# Mutating a helical minibinder against an SGNH/GDSL hydrolase

The binder covered a surface made mostly of loops and edged by helices, where small nonpolar side chains, exposed backbone and charged groups lay close together. This surface belonged to an SGNH/GDSL hydrolase family protein from Alphaproteobacteria, and the sequence used may be one domain of it.

Target: MALSRRTAMILLGALAPGGARSAGEASLNHVVLLGDSVFDNAAYVAGGPDVVSQLRERLPPSWRASLRAVDGSVMSSMPRQLAHLPDDATHLVVSVGGNDAIALSAVLRASSSSVSGSLLRLAEVRDGFRRDYAAMLHEVTRVGLPAAFCTIYEPRYPDAASRRAAATALALIDDCIIRLLIDRGLPIIELRSVCADDADFANPIEPSVQGGGKIADAIARLLATHEFGRGRSEIITR

Starting 80-residue binder: GMTLEEAREKFQELHDEMLMNPNPELLEDFLEFVKEFAENMDRDEEENIRLFDDLRRQLEGIARRFFPEEEAEELLEELA

Structure prediction before any mutation:
Amino acid sequence: MALSRRTAMILLGALAPGGARSAGEASLNHVVLLGDSVFDNAAYVAGGPDVVSQLRERLPPSWRASLRAVDGSVMSSMPRQLAHLPDDATHLVVSVGGNDAIALSAVLRASSSSVSGSLLRLAEVRDGFRRDYAAMLHEVTRVGLPAAFCTIYEPRYPDAASRRAAATALALIDDCIIRLLIDRGLPIIELRSVCADDADFANPIEPSVQGGGKIADAIARLLATHEFGRGRSEIITR
Amino acid sequence: GMTLEEAREKFQELHDEMLMNPNPELLEDFLEFVKEFAENMDRDEEENIRLFDDLRRQLEGIARRFFPEEEAEELLEELA
């Protein structure tokens, strides 16, 4: 193989900064976290460890983990995050759609004159979400890397009626996510099971240090146990 | 002044209220709070700097979540 001078200099540069690296860093496994504040939760943990820091502690020394998720991101933000993947990325884990669902839930709080009308409005919301999630899923999977995806955990609103209403609407949204993933043989991290306690949340929608630890555990177990090459969906729980 | 815990609690209240009733006036209240904290904090204390960074990032997340991309980018410049 004939390398250009510029290509050779880039390769040497990449090796030179890593001259002090351990042998474990040469194993070439690199998981990248994509999405929103489910993973990008540093601002909510009051100086405690965020999700990616806790994931790094759980992974073998042969793994790296990088954060490309950005707090507040929506499904349509994903192409921008994918454009900035590290060159050596080997695995993707995605948690996105919760911010899209929050906006849709606010629309559903509007009054309706009938149960049938409310159900039809919910169906339109679900159909739009399904279409947008499928588009996002296409963008992620065409990268060609092993990828896993999270459901949307239930918000911990202090108001009980708001909490119950949100959980009910999310059951339809998470059904869309699960069906799309199953149809494509993709693995699922079931965040409703992983983050099931109020103490898992720093606020109604962001993981605490404890919740982030449970998320990191689930990701580490998925990476250790799932055979991505088989094209078979699995659900990773608590 | 306000203790670090009191500042975090105030942010949680604003964040929670924005989730339930997103509106520009509440966002302006949140922005004003962040600016006031930055003006009054002891810059030699690492925890104050960390809290300011947390508050700014939370406000940026709220902006991305509830506002069109161009409008959110404008608000992010105001926090810089």

All structures and mutation effects were inferred by computation, and none was measured. Each variant was built on the incumbent, the best design up to that point, and compared with it.

## 1. D16I+R65S

In this model, D16I+R65S appeared to leave the binder far worse at binding, with no reliable placement on the target. Binder Arg65 had formed salt bridges with target Asp71 and Glu206, hydrogen-bonded to Asn99, and lain against Ile102 and Ile205. Serine has neither the charge nor the reach for this, a plausible cause, although binder Asp16, which rested on target Pro204, also changed.

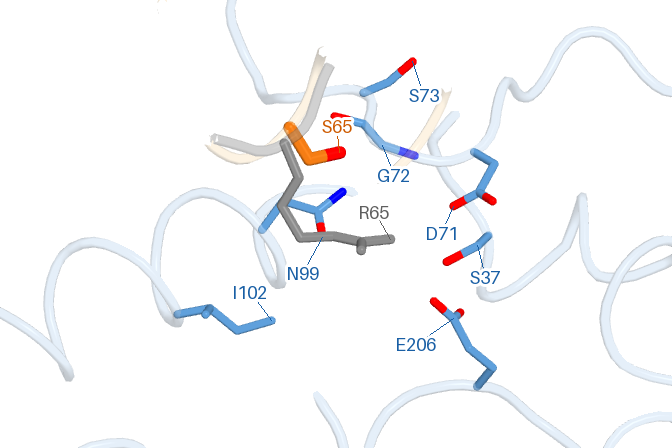
R65S on the earlier pose near target Asp71, Asn99 and Glu206, with the old side chain gray, the new one orange and target residues blue. Here and below, any dashes link polar atoms that lie close in one sampled model; the discussion ignores those that don't recur across predictions.

## 2. R50Y+R64H+F66Y+E69D

With R50Y+R64H+F66Y+E69D applied, contact was predicted to weaken sharply, and the pose became uncertain. Binder Arg50 had only grazed target Gly47, but Arg64 had hydrogen-bonded to the target's Asp71 backbone, Phe66 had leaned on its Ile102, and Glu69 had paired with its Arg80. The shorter histidine and aspartate may have failed to reach those partners.

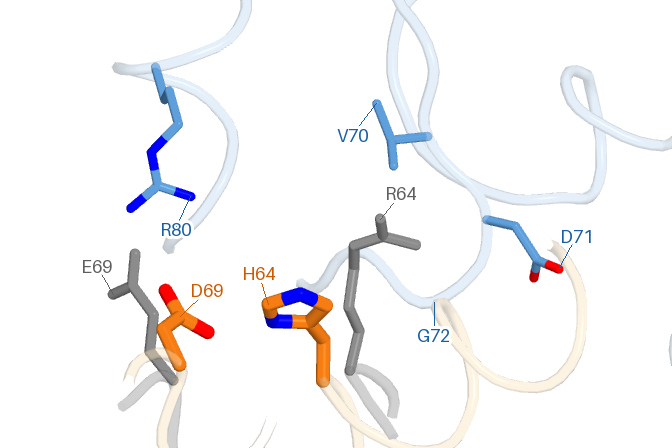
R64H and E69D on the earlier pose, with target Val70, Asp71, Gly72 and Arg80.

## 3. R8Y+L19V

The predicted interface for R8Y+L19V was far poorer than the incumbent's, and no dependable complex emerged. In the binder's first helix, Arg8 had touched target Ala46, while Leu19 had covered target Pro204 and Ile205. Valine is shorter and less suited to a helix, so it may have left that nonpolar patch uncovered; tyrosine's share was unresolved.

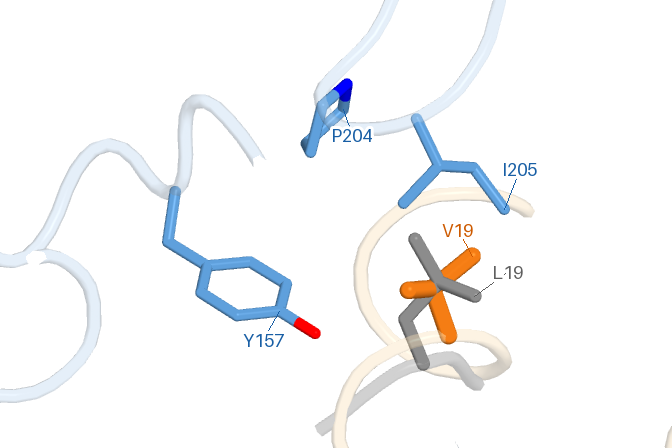
L19V on the earlier pose, with target Tyr157, Pro204 and Ile205.

## 4. I62Q+E71V

Once I62Q+E71V was in the sequence, predicted affinity was higher, and this variant became the incumbent. Neither binder position, in helices 3 and 4, touched the target consistently before or after. Elsewhere, binder His15 gained contact with target Asn203, and binder Arg57 lost its salt bridge to target Asp40. Any benefit was presumably indirect.

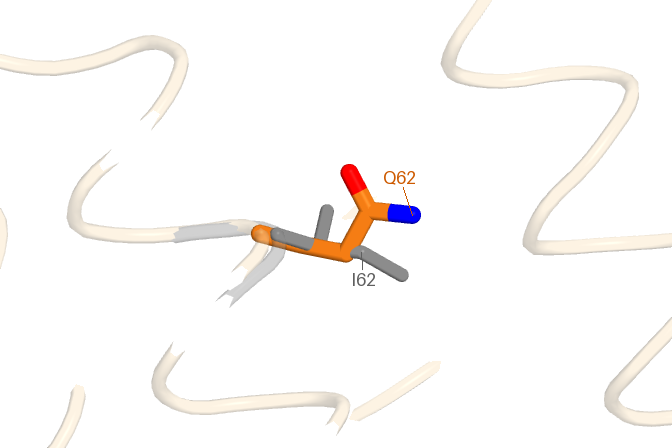
I62Q, with no target residue near enough to draw.

## 5. F11A+L26A+I49L+E78Q

F11A+L26A+I49L+E78Q appeared to improve modelled binding, and all four mutations were carried forward. They fell one in each binder helix, and none had a lasting target contact in either form. The alanines removed nonpolar bulk and the glutamine removed a charge, but the contacts did not explain the gain.

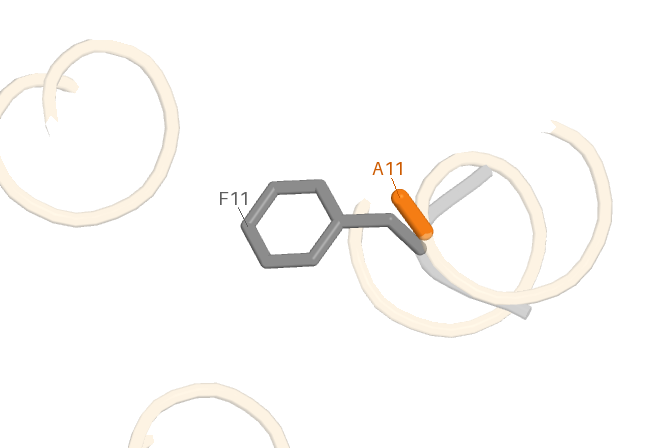
F11A, with no target residue within drawing distance.

## 6. Q12L+R57H

Under Q12L+R57H, contact was expected to stay about as strong, so the incumbent was retained. Binder Gln12 had brushed target Ala202 and Asn203, and leucine settled against Asn203. Binder Arg57 had rested on target Ala43, which histidine hardly reached. Binder His15 also gained a hydrogen bond to target Glu206. Small gains and losses may have cancelled.

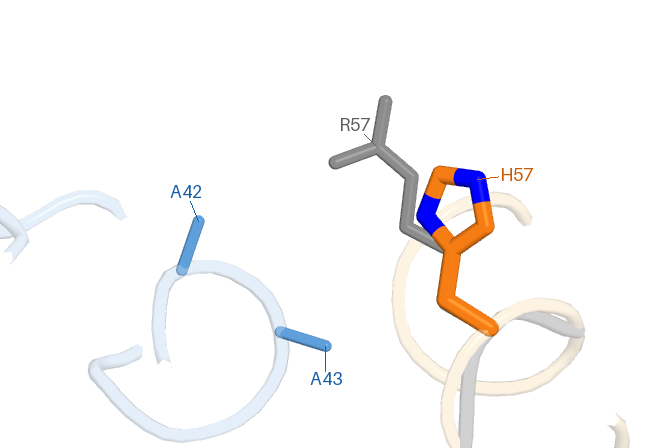
R57H beside target Ala42 and Ala43.

## 7. D54Y+Q58M

For D54Y+Q58M, the computed interface fell far below the incumbent's, without a trustworthy pose. Binder Asp54 had sat against target Ala43, while binder Gln58 had hydrogen-bonded to that residue's backbone and touched target Tyr44. Methionine cannot replace the amide's hydrogen bond, and tyrosine may have been too bulky here.

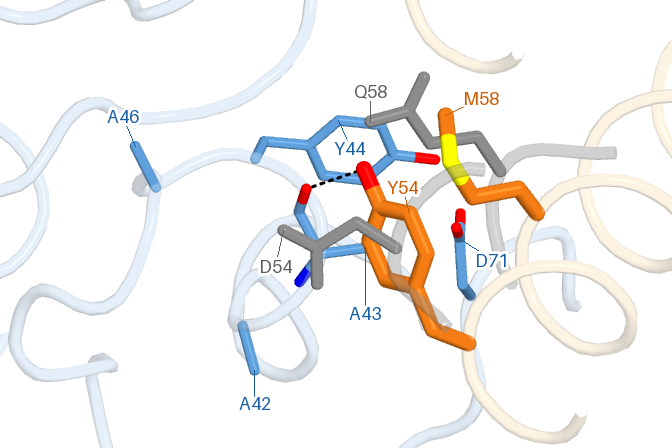
Q58M and D54Y near target Ala43, Tyr44 and Ala46.

## 8. D54N+R64Y

With D54N+R64Y in place, predicted affinity was much lower. Binder Asn54 kept the contact with target Ala43. Binder Tyr64, however, only skimmed target Gly72, giving up arginine's packing on Val70 and hydrogen bond to the Asp71 backbone. The binder's first helix also lost contacts with target Asn203, Pro204 and Ile205, despite gaining one with Tyr44. Position 64 seemed the likelier cause.

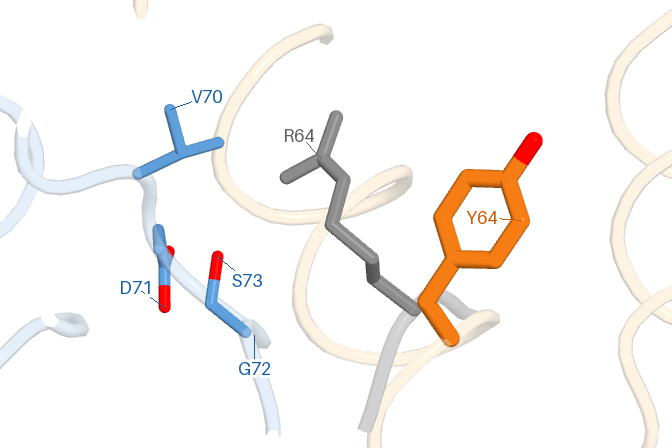
R64Y beside target Val70, Asp71, Gly72 and Ser73.

## 9. L51V+E60I

The model suggested that L51V+E60I made a better binder, and it became the incumbent. Both positions lay in binder helix 3, with no persistent target contact before or after. The new β-branched side chains might have adjusted how that helix sat, but the contacts offered no explanation.

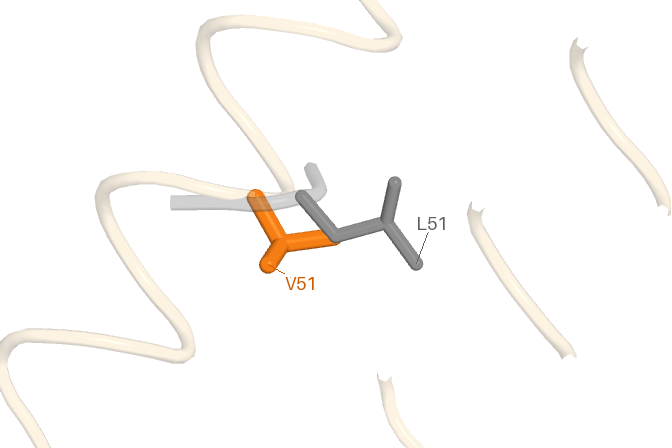
L51V, with no target residue close enough to show.

## 10. D54P+F66V

When D54P+F66V was applied, predicted contact weakened greatly and the binder could not be placed reliably. Binder Asp54 had touched target Ala43, and binder Phe66 had touched target Ile102. Proline lacks the backbone NH that a helix needs and may have distorted helix 3, while valine offered less nonpolar surface.

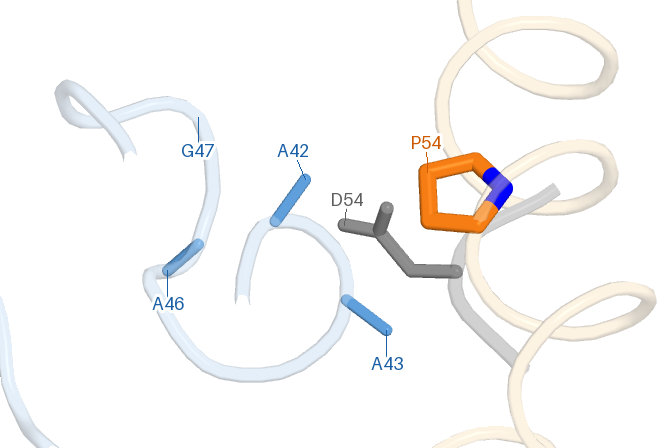
D54P near target Ala42, Ala43, Ala46 and Gly47.

## 11. P24L+N48D

The interface with P24L+N48D was computed to be roughly equal to the incumbent's, and the mutations were not kept. These positions, in binder helices 2 and 3, stayed clear of regular target contact. Binder Glu69 regained a salt bridge to target Arg80 that had faded since the start, with no evident overall benefit.

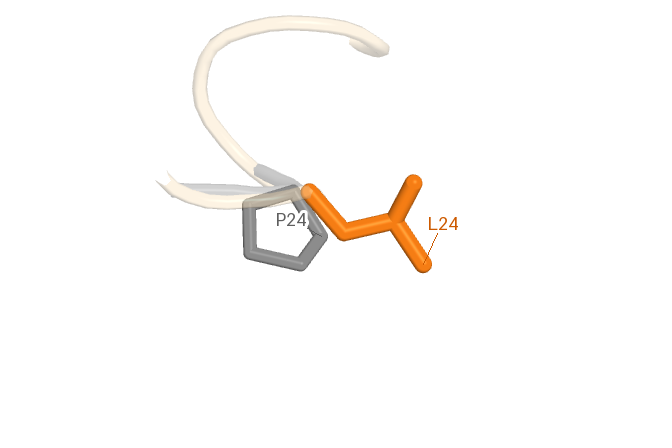
P24L, with no target residue nearby to draw.

## 12. L19Q+R65M

Once L19Q+R65M was introduced, expected affinity dropped steeply and no convincing pose remained. Glutamine put a polar amide where binder Leu19 had met target Pro204 and Ile205. Methionine kept some of binder Arg65's nonpolar length but could not pair with target Asp71 and Glu206. Either mismatch could have been responsible.

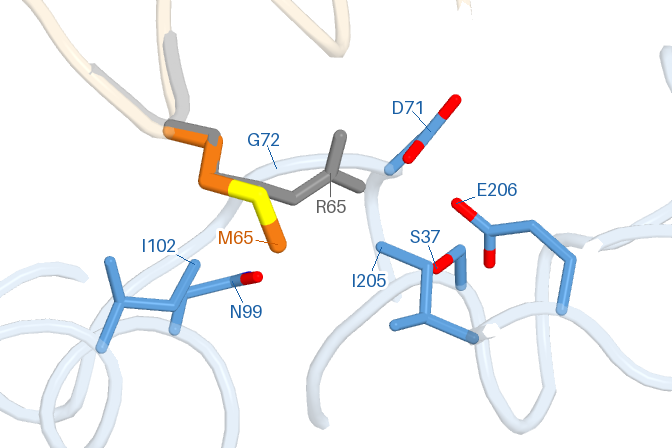
R65M on the earlier pose, among target Asp71, Asn99, Ile102, Ile205 and Glu206.

## 13. R57E+R64S+F66H+E69M

R57E+R64S+F66H+E69M appeared to leave modelled binding far worse, with the placement unresolved. Binder Arg57 had contacted target Ala43, Arg64 the target's Val70–Gly72 loop, and Phe66 its Ile102; binder Glu69 was by now only brushing target Arg80. Losing two positive charges near target Asp71 may have hurt, as may the more polar ring at position 66.

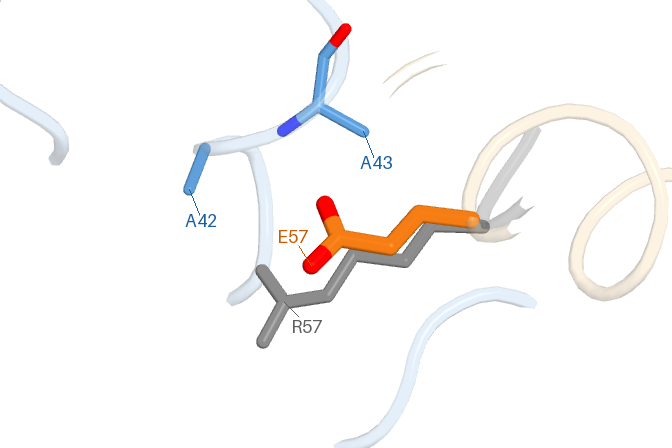
R57E on the earlier pose, beside target Ala42 and Ala43.

## 14. H15P+D16N+F66W+E69D

With H15P+D16N+F66W+E69D, contact was predicted to weaken markedly. Binder His15 had packed against target Tyr44 and Asn203, whereas proline just grazed Asn203. Binder Asn16, Trp66 and Asp69 preserved their predecessors' contacts with target Pro204, Ile102 and, faintly, Arg80. Binder Arg8 lost target Ala46, and binder Arg65 lost target Gly72. Proline disturbing helix 1 was a reasonable, unproven explanation.

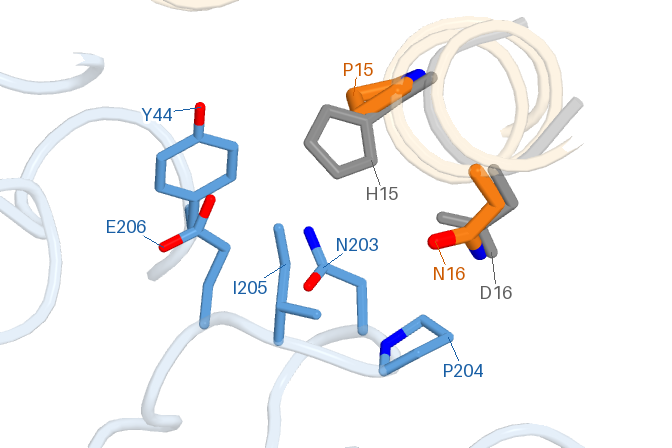
H15P and D16N near target Tyr44, Asn203, Pro204 and Ile205.

## 15. D54E+R64Q

The modelled interface for D54E+R64Q was worse than the incumbent's. Binder Glu54 still met target Ala43. Binder Gln64 retained target Gly72 but lost Val70 and the hydrogen bond to the Asp71 backbone, and neighboring Arg65 slipped off Gly72. Glutamine seemed only a partial substitute for the longer, charged arginine, though the effect of Glu54 was not separated.

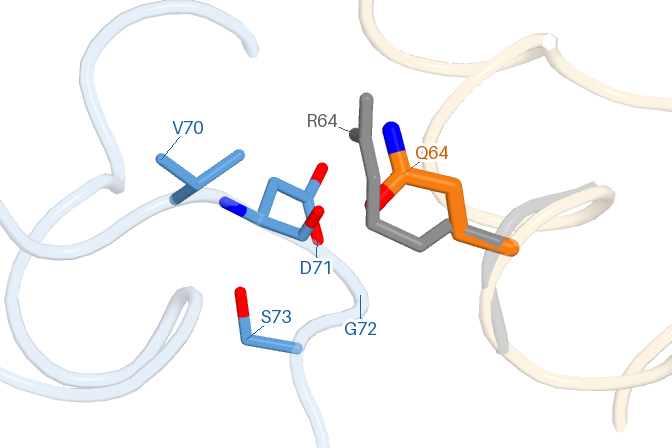
R64Q beside target Val70, Asp71 and Gly72.

## 16. R8L+L19Q+M20F+R64Y

After R8L+L19Q+M20F+R64Y, computed affinity was far lower, and the complex had no credible pose. Binder Arg8, Leu19 and Met20 had contacted target Ala46, the Pro204–Ile205 pair and Tyr157, respectively, while binder Arg64 had held the target loop around Asp71. Both contacting helices changed together, so no single mutation could be blamed.

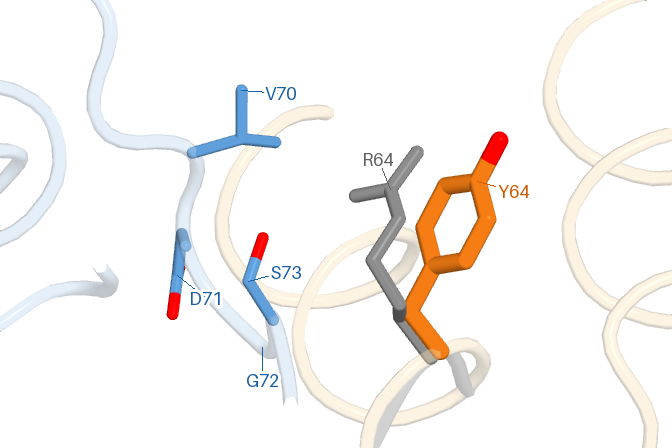
R64Y on the earlier pose, with target Val70, Asp71, Gly72 and Ser73.

## 17. D54E+R57E

In this model, D54E+R57E appeared to make binding much worse, and the pose shifted. Binder Glu54 kept target Ala43, but Glu57 only brushed Ala43 and target Asp71, where Arg57 had packed on Ala43. Histidine at 57 had been tolerated alongside Q12L, which suggested that negative charge near Asp71, or the longer Glu54, mattered more than the lost packing.

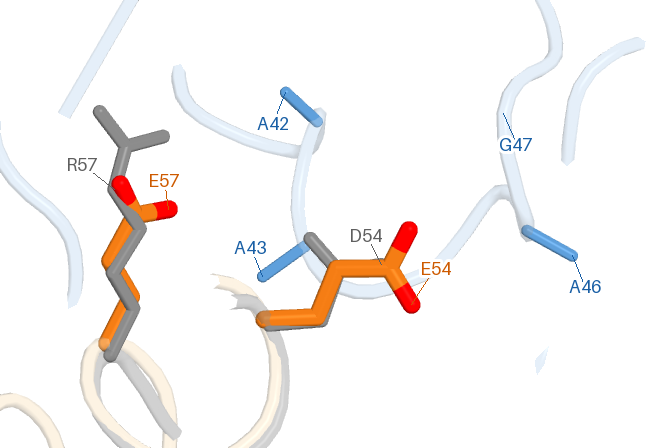
D54E and R57E near target Ala42, Ala43 and Ala46, with the old binder laid onto the new pose.

## The final design

The best design was variant 9, which carried F11A+L26A+I49L+L51V+E60I+I62Q+E71V+E78Q. It had a confidently modelled interface and was predicted to bind far better than the start, although none of the mutated positions made steady target contact.

Final binder: GMTLEEAREKAQELHDEMLMNPNPEALEDFLEFVKEFAENMDRDEEENLRVFDDLRRQLIGQARRFFPEEVAEELLEQLA

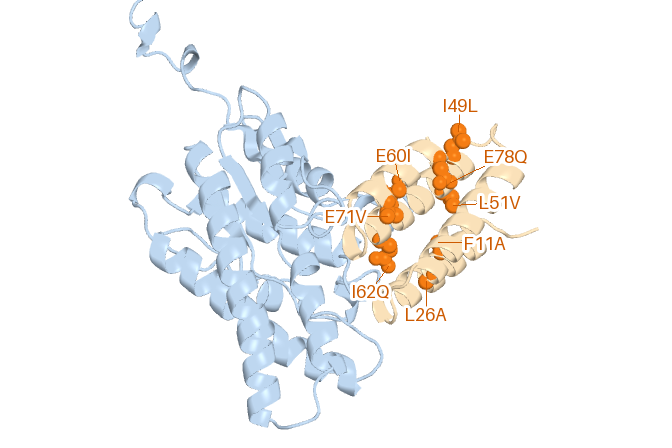
The final complex, with the target pale blue, the binder pale orange and side chains differing from the start as orange spheres.

## What this target wants

The predictions favored keeping the contact residues of binder helices 1 and 3. Because mutations always came in groups, each preference is an inference.

On helix 3, they favored long, positive side chains: Arg65 to bridge target Asp71 and Glu206 and hydrogen-bond to Asn99, and Arg64 to reach target Val70 and the Asp71 backbone. Binder Gln58 supplied an amide for the target's Ala43 backbone, compact Asp54 fitted against Ala43, and Phe66 gave target Ile102 a nonpolar partner.

On helix 1, they favored nonpolar Leu19 over target Pro204 and Ile205, and a His15 ring against target Tyr44 and Asn203. Binder Arg8, Gln12, Asp16 and Met20 completed this face, meeting target Ala46, the Ala202 backbone, Pro204 and Tyr157, respectively.

The predictions disfavored variants that replaced either arginine at 64 or 65, put proline in a contacting helix, shortened Leu19 or made it polar, changed Asp54 or Phe66, or placed glutamate at 57. The predicted gains all came from mutations outside the direct contacts.